# Edits to a minibinder against a Herpetosiphon nucleoside phosphorylase domain

An exposed β-strand poses a mixed chemical problem: its backbone needs hydrogen-bond partners, while its side chains alternate between polar and greasy. A 90-residue minibinder meets such a strand, and the surface beside it, on the nucleoside phosphorylase domain-containing protein of Herpetosiphon. All structures and binding outcomes here are computed, not measured.

Target sequence: MTFTITSLNTPFGLAMFATKNSPSGTLAILLDEPNPHAALYAAKTQGVSWIIEAVSMLPCDGLLQPDDILIPDQLVDLTQQRASTFFRNRGYGFVGQNPVWCPDLRSSLLSAAQSVSQRVFSRGTLAVGEATTTLEAAQSWQAHGLSQSAAPAAYLAKELELCYAVVGIVGTAASTLGNTLIAAVAQHLPSSTSCNCRQTMQSARDRGLIGDDWRTWIGE

Starting binder: SKHFSDEAMLGLLKKLSVQTIKALLEFLGLNVNELVEVPLEDITYETMEKFLEAVKKGKAEGGKGIFKEMTEEEFDNAIKHLEELLEENK

The two are predicted to dock like this:
């Protein structure tokens, strides 16, 4: 099956992303996503099972070279003044962010990446910053790569109980390698979940703070 | 009709602005105010040739109609990457 351009309006703006149906659910692909509120809202509305974002990454670690693939297991958030939650002015308490990336999707990304590249780093820290964020700042947190995307997307995905993971590509995610990796990931999707991503709001449910309709969870 | 691989189309879509992709969807006759779902395999080489011609004309005419939200930089970017796509996939 081919990818589909999916587009729809959300309260956070127009969302556009590529989707592909699979036996284990719909995959949505984000690419250096500038409006994660719109994208994650749209993905939830459309019943997406799997969200993968490819990010263009500057190498912070001296071992990284152009076209290296990083599948991070840690996140350092160096962003400034980005809205980081759907739940503005809501009292739901802490939304668990650990692990920050869906472990089932990270395994899928590793399998797909290894099918298309010999230079795959299966663990590491992605720093997310602004266009002005320096490599030195990211390096001071021992980050391996620096991107401008994946935060607040990672937090937003947890708030909507969505499986989300990131793959970093040194250089541009829109490279031939990046596009080939994205096309391959649909062949490596999980057949079932072992993660807790779809239960991240269970504590709020147990405390009677939210109902079954996720649209009512969102602030503003 | 000849169409593009998923890899080629995903690569193009990442390089285009949201406004350019919106114009492409409107060029295909779709209403972007509603849910849009277009399989990439339905976008043919001929369609993209015609879209490139429309983008060039839209730039020359000052960004009217389906191109009204595109900036000069977005026009230039779209032309560059559409030409690259078509040349690489002749």
């Amino acid at each position: 099956m081919t990818f589909t351009i999916t587009s729809l309006n959300t309260p956070f703006g127009l969302a556009m992303f590529a989707t592909k149906n699979s036996p284990s659910g719909t995959l949505a692909i984000l690419l250096d996503e500038p409006n994660p509120h719109a994208a994650l809202y749209a993905a939830k509305t459309q019943g997406v099972s799997w969200i993968i974002e490819a990010v263009s990454m500057l190498p912070c670690d001296g071992l990284l070279q152009p076209d290296d693939i990083l599948i991070p297991d840690q996140l350092v958030d160096l962003t400034q003044q980005r809205a980081s939650t759907f739940f503005r002015n809501r009292g739901y308490g802490f939304v668990g962010q650990n692990p920050v990336w869906c472990p089932d999707l990270r395994s899928s990304l590793l399998s797909a990446a290894q099918s298309v590249s010999q230079r795959v780093f299966s663990r590491g820290t992605l720093a997310v910053g602004e266009a002005t964020t320096t490599l030195e700042a990211a390096q001071s947190w021992q980050a391996h790569g620096l991107s401008q995307s994946a935060a607040p997307a990672a937090y937003l995905a947890k708030e909507l109980e969505l499986c989300y993971a990131v793959v970093g590509i040194v250089g541009t995610a829109a490279s031939t390698l990046g596009n080939t990796l994205i096309a391959a990931v649909a062949q490596h999707l999980p057949s079932s979940t072992s993660c807790n991503c779809r239960q991240t709001m269970q504590s709020a449910r147990d405390r009677g703070l939210i109902g079954d309709d996720w649209r009512t969870w969102i602030g503003e | 009709s000849k169409h593009f691989s998923d890899e080629a189309m995903l690569g193009l879509l990442k390089k285009l602005s949201v406004q350019t992709i919106k114009a492409l969807l409107e060029f295909l006759g779709l209403n972007v105010n509603e849910l849009v779902e277009v399989p990439l395999e339905d976008i043919t080489y001929e369609t993209m040739e015609k879209f490139l011609e429309a983008v060039k004309k839209g730039k020359a005419e000052g960004g009217k109609g389906i191109f009204k939200e595109m900036t000069e930089e977005e026009f230039d970017n779209a032309i560059k990457h559409l030409e690259e796509l078509l040349e690489e996939n002749k």

Each mutant is made from the working design, the best so far, and compared with it. Residues belong to the binder unless assigned to the target.

## The paired strand and neighboring helices

The first mutant carries K15M, E37N and P39H. K15, in helix 1, grazes target A174, while strand residues E37 and P39 lie loosely along target T2 to T6. These edits render the binder far less potent in the prediction. N37 hydrogen-bonds to target T6, H39 does so to target T4, and M15 remains peripheral. The added bonds do not explain the loss.

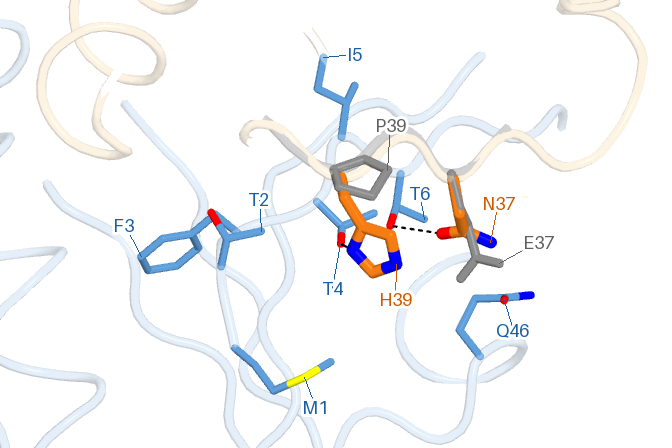
E37N and P39H beside target T2, T4 and T6, with old side chains gray, new ones orange and target residues blue. Throughout, dashed lines are the polar contacts of just the one model drawn; some don't hold up in repeat predictions, and the text doesn't count them.

K22L, V38H and E41S alter a helix 2 lysine skimming target L14 and M16, a strand valine paired backbone to backbone with target I5, and a loop glutamate against target T2. Predicted binding is much weaker. No reliable complex emerges; a bulky, polar histidine may fit poorly where β-branched valine favors the strand.

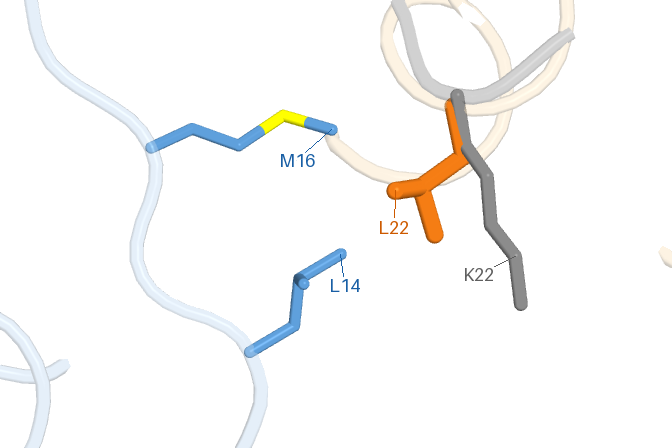
K22L near target L14 and M16, overlaid on the earlier pose.

The next mutant combines L10N, K14Y and V36W. In helix 1, L10 rests on target F3 and K14 on target L31 and A174; V36 pairs with the backbone of target S7. Relative to the working design, it shows a large loss of predicted affinity. Its placement is uncertain. Asparagine is a poor partner for a phenyl ring, and either new aromatic could crowd the site.

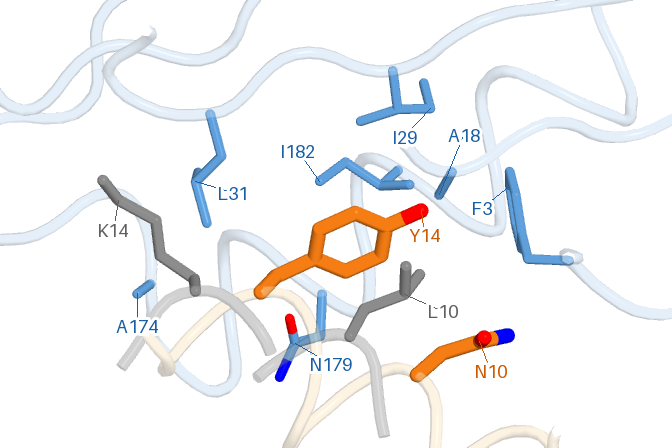
K14Y and L10N near target F3, L31 and A174.

L10N recurs with L25P and L35P, replacing leucines that touch target F3, I5, and L8 and Q46, respectively. The modelled result is a steep regression. No dependable pose is found. Besides removing hydrophobic surface, the edits put into helix 2 a proline, which cannot donate a helical hydrogen bond.

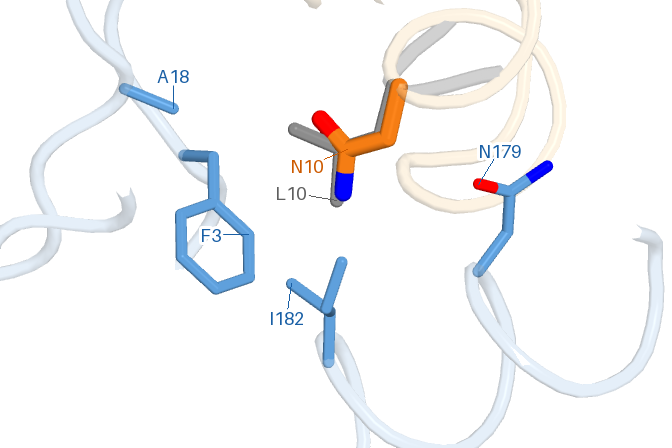
L10N near target F3 and I182, overlaid on the earlier pose.

## The loops flanking the strand

V36I, P39G and E41Y change the partner of target S7, the proline near target T2 to T4, and the glutamate on target T2. They render the binder much less potent in the model. It docks differently, with I36 against target D61, F121 and H144, and neither G39 nor Y41 in lasting contact. Glycine's flexibility may loosen the strand's end.

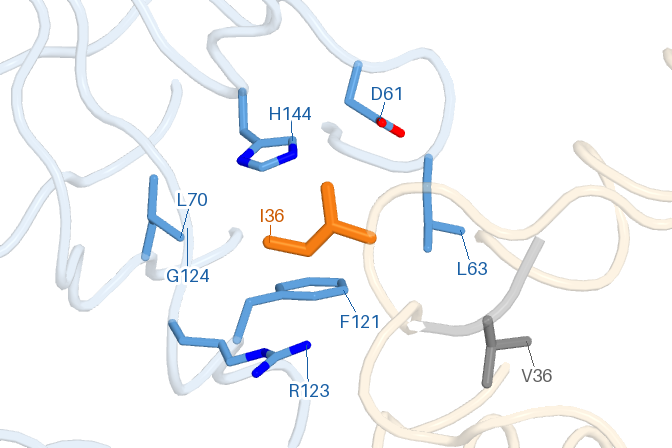
V36I near target D61, F121 and H144, with the old binder overlaid on the new pose.

L35M, L40Q and I43A all fall in loops. L35 leans on target L8 and Q46, L40 bonds to the backbone of target F3 and covers F3 and I5, and I43 brushes target I5. Computed binding is far weaker. The complex is not reliably placed, plausibly because glutamine and alanine strip hydrophobic cover from target F3 and I5.

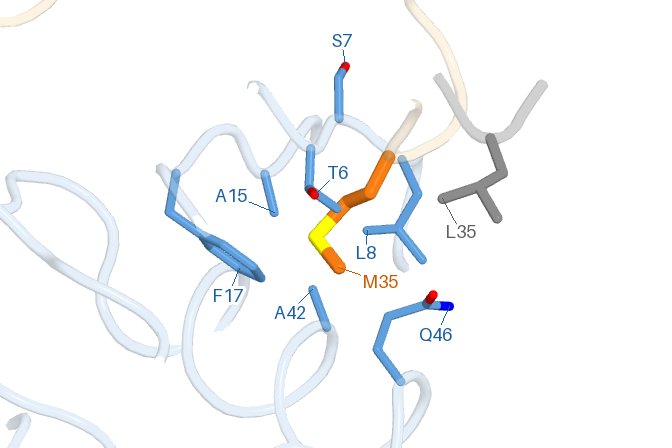
L35M near target L8 and Q46, overlaid on the earlier pose.

## Helix 2 and the strand's polar face

V18I, N33D and E37K alter a helix 2 valine on target M16, a loop asparagine close to target N9, and the glutamate lying loosely by target T4, T6 and Q46. The mutant shows a gain in predicted affinity and becomes the working design, with all three edits kept. I18 reaches target L14 as well as M16, while D33 remains marginal. K37 lies across target T4 and T6 and hydrogen-bonds to Q46. Lysine's long stem and terminal donor seem suited to this face, though no edit is tested alone.

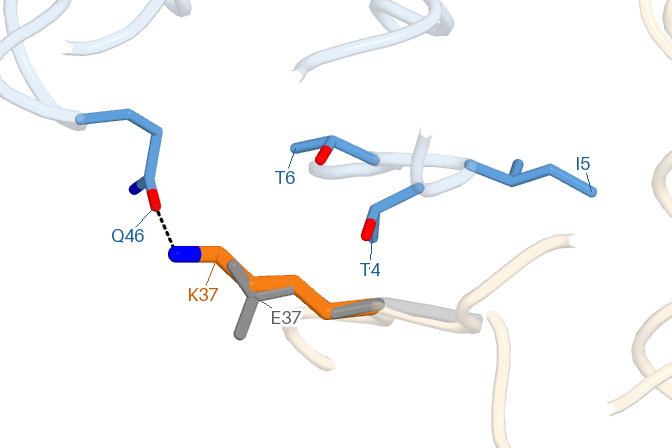
E37K beside target T4, T6 and Q46.

L10R, I18V and L35M replace the residues covering target F3, L14 and M16, and L8 and Q46, respectively. The prediction is a sharp regression. The binder finds no settled position. Like asparagine earlier, arginine probably brings unwelcome polarity to target F3.

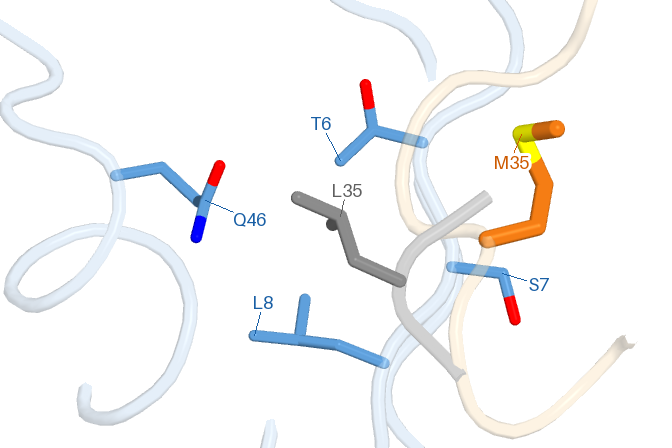
L35M beside target S7, L8 and Q46, overlaid on the earlier pose.

The following mutant carries D6Y, K37W and E41H. D6, in helix 1, hydrogen-bonds to target T2 and touches F3; K37 bonds to target Q46; E41 meets target T2. The edits render predicted binding far less potent. No trustworthy pose results, and rigid rings may be poor substitutes for charged groups at these polar sites.

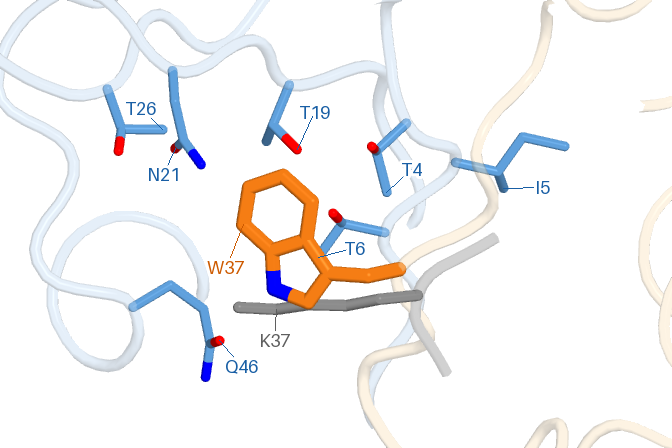
K37W near target T4, T6 and Q46, overlaid on the earlier pose.

## Helix 1 and the target's N-terminal strand

E7K and K15E reverse charges beside target N179 and A174, and P39V replaces the proline skirting target T2 to T4. Binding is expected to be much weaker. With no reliable complex, the cause is unclear, although charge reversals could disturb helix 1.

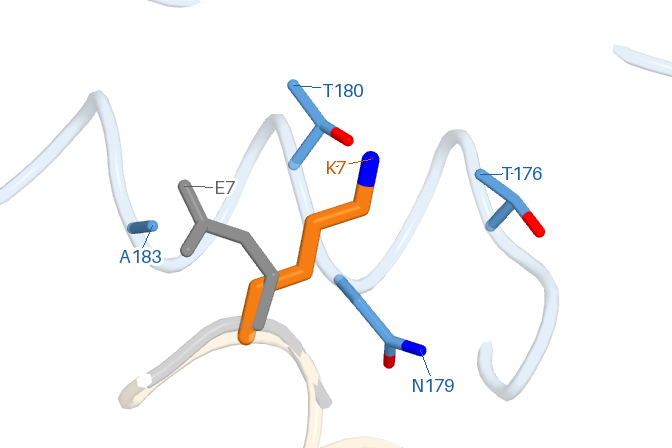
E7K near target N179, T180 and A183, overlaid on the earlier pose.

D6E lengthens the residue at target T2 and F3, while I18V and L35A shorten those at target L14 and M16 and at L8 and Q46. The mutant shows a large loss of computed affinity. E6 adds a salt bridge to target K20 and a bond to the backbone of target F3. However, V18 and K22 lose target L14, and A35 hardly reaches target L8. The lost hydrophobic contact apparently outweighs the polar gains.

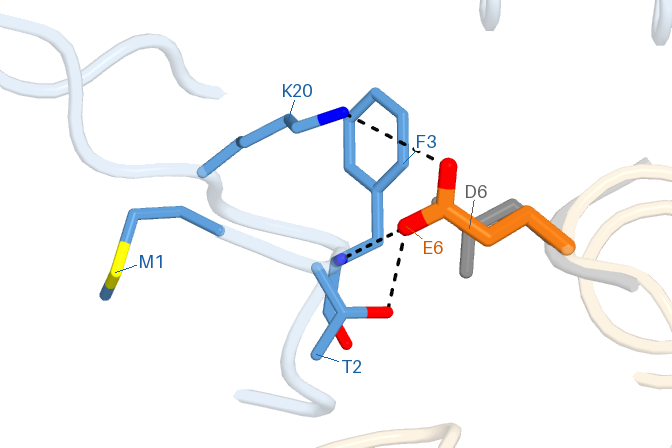
D6E beside target T2, F3 and K20.

K37E, P39K and H81N change the lysine spanning target T4, T6 and Q46, the nearby proline, and a helix 4 histidine without lasting target contact. The modelled outcome is a regression. E37 retains only target T4, K39 meets target T2, and N81 stays clear. K14 trades its hydrogen bond to target N179 for the backbone of target L31. The result is consistent with a useful bond between K37 and target Q46.

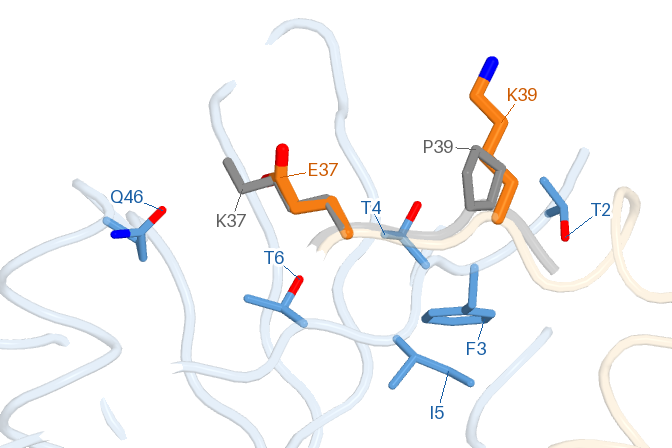
K37E and P39K beside target T2, T4, T6 and Q46.

## The surface around target F3, I5 and M16

K14L, L40F and E41S replace the lysine touching target L31, A174 and N179, the leucine over target F3 and I5, and the glutamate at target T2. They render the binder more potent in the prediction, and this mutant becomes the working design. F40 keeps the backbone bond and adds target T4, L14 holds only target L31, and S41 largely releases target T2. L10 gains target I182 and K15 closes on target A174, although D6, E7 and K22 shed contacts. Better nonpolar packing is a plausible cause.

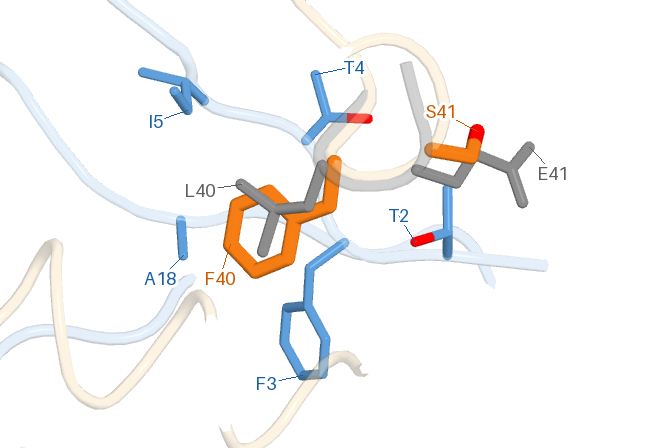
L40F and E41S beside target T2, F3, T4 and I5.

Q19K and H81Y alter helix positions without persistent target contact, and L35H replaces the leucine on target L8 and Q46. Predicted binding is weaker. H35 keeps target L8 but loses Q46, while K19 and Y81 remain unengaged. Leucine probably fills this spot better than the more polar ring.

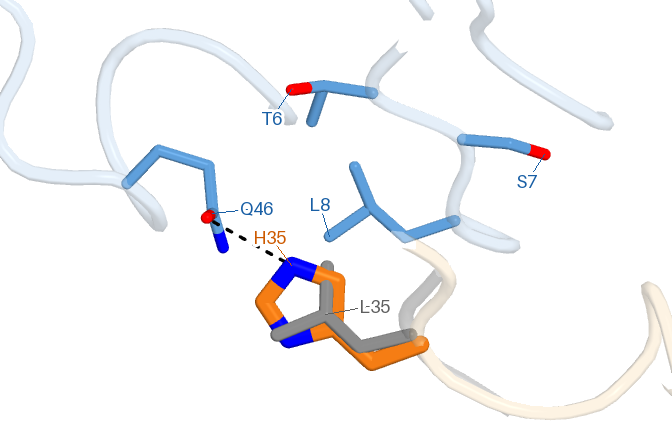
L35H beside target L8 and Q46.

I18E, L35P and F40L change the side chains on target L14 and M16, L8 and Q46, and F3 to I5, respectively. The mutant shows a loss of expected affinity. E18 keeps its neighbors but sets a charge against hydrophobic residues, P35 only grazes target S7 and L8, and L40 gives up target T4. D6 loses its salt bridge to target K20, though D6 and E7 gain other contacts. Any of the three edits could contribute.

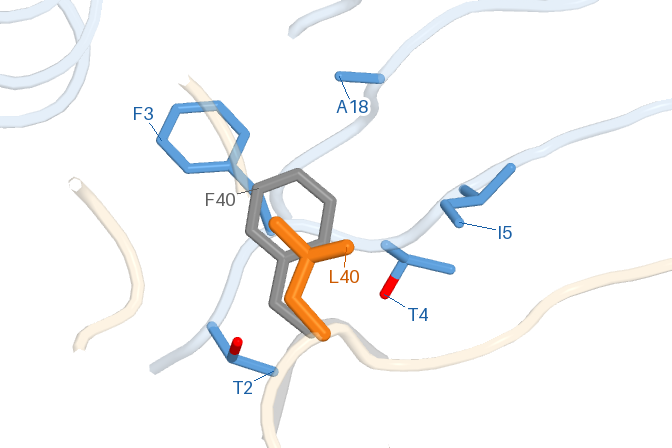
F40L beside target F3, T4 and I5.

L30F, F40Y and S41E alter a loop leucine with no lasting target contact, the ring over target F3 to I5, and the serine near target T2. The computed result is an improvement, and the edits enter the working design. Y40 preserves the ring's contacts, E41 regains target T2, and F30 stays off the target. D6 adds contact with target T2 and a bond to the backbone of F3, while E7 exchanges target A183 for N179. A firmer hold on the target's N-terminus may be responsible.

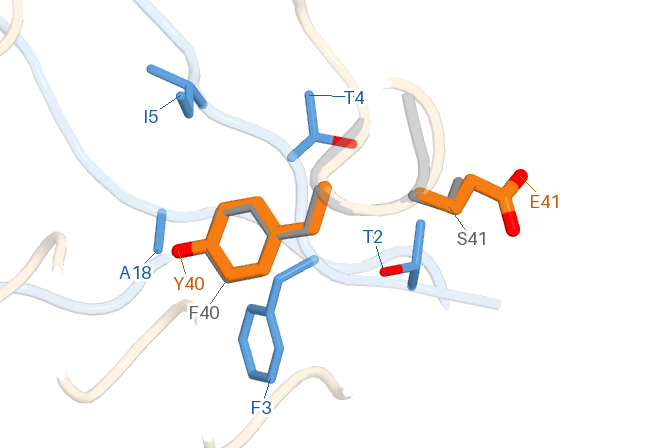
F40Y and S41E beside target T2, F3, T4 and I5.

K15I replaces the lysine on target A174, I18L the isoleucine on target L14 and M16, and I21F the helix 2 isoleucine on target M16. These edits render the binder far less potent in the model. Each new residue keeps its predecessor's partners, and L25 gains target M16, but D6 and E7 lose hydrogen bonds to target F3 and T180. Added bulk may displace helix 1, though the contacts do not settle this.

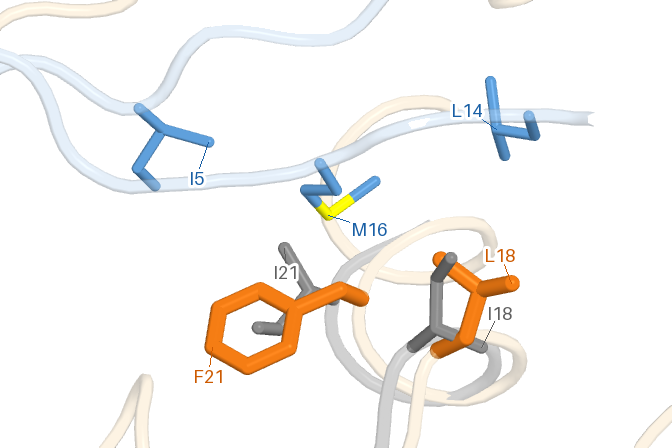
I18L and I21F beside target I5, L14 and M16.

## What the target asks of a binder

The best design carries K14L, V18I, L30F, N33D, E37K and L40Y, with E41 restored, and is predicted to bind far better than the start, through a confidently modelled interface.

Final binder: SKHFSDEAMLGLLLKLSIQTIKALLEFLGFNVDELVKVPYEDITYETMEKFLEAVKKGKAEGGKGIFKEMTEEEFDNAIKHLEELLEENK

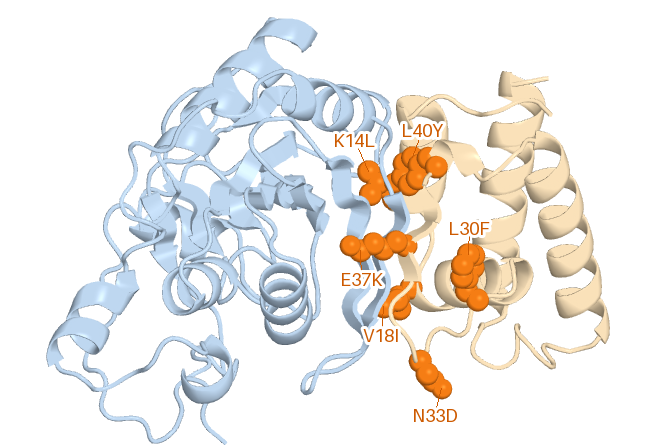
The final complex, with the target pale blue, the binder pale orange and side chains that differ from the start as orange spheres.

Because edits came in groups, individual preferences are inferences. The predictions favor backbone pairing of V36, V38 and residue 40 with target S7, I5 and F3, and an aromatic ring at 40. They favor aliphatic cover alongside: L10 on target F3 and I182, L13 and L25 on target I5, L14 on target L31, I18 and I21 around target M16, and L35 on target L8. At the polar rim, they favor K37 reaching target Q46, D6 engaging target T2 and K20, E41 against target T2, and E7 by target N179 and T180.

They disfavor polar residues at 10, charge at 18, trimming 18 or 35, and proline in helix 2. Every mutant replacing L35 or P39 is predicted to bind worse, and extra hydrogen bonds do not appear to compensate for lost hydrophobic packing.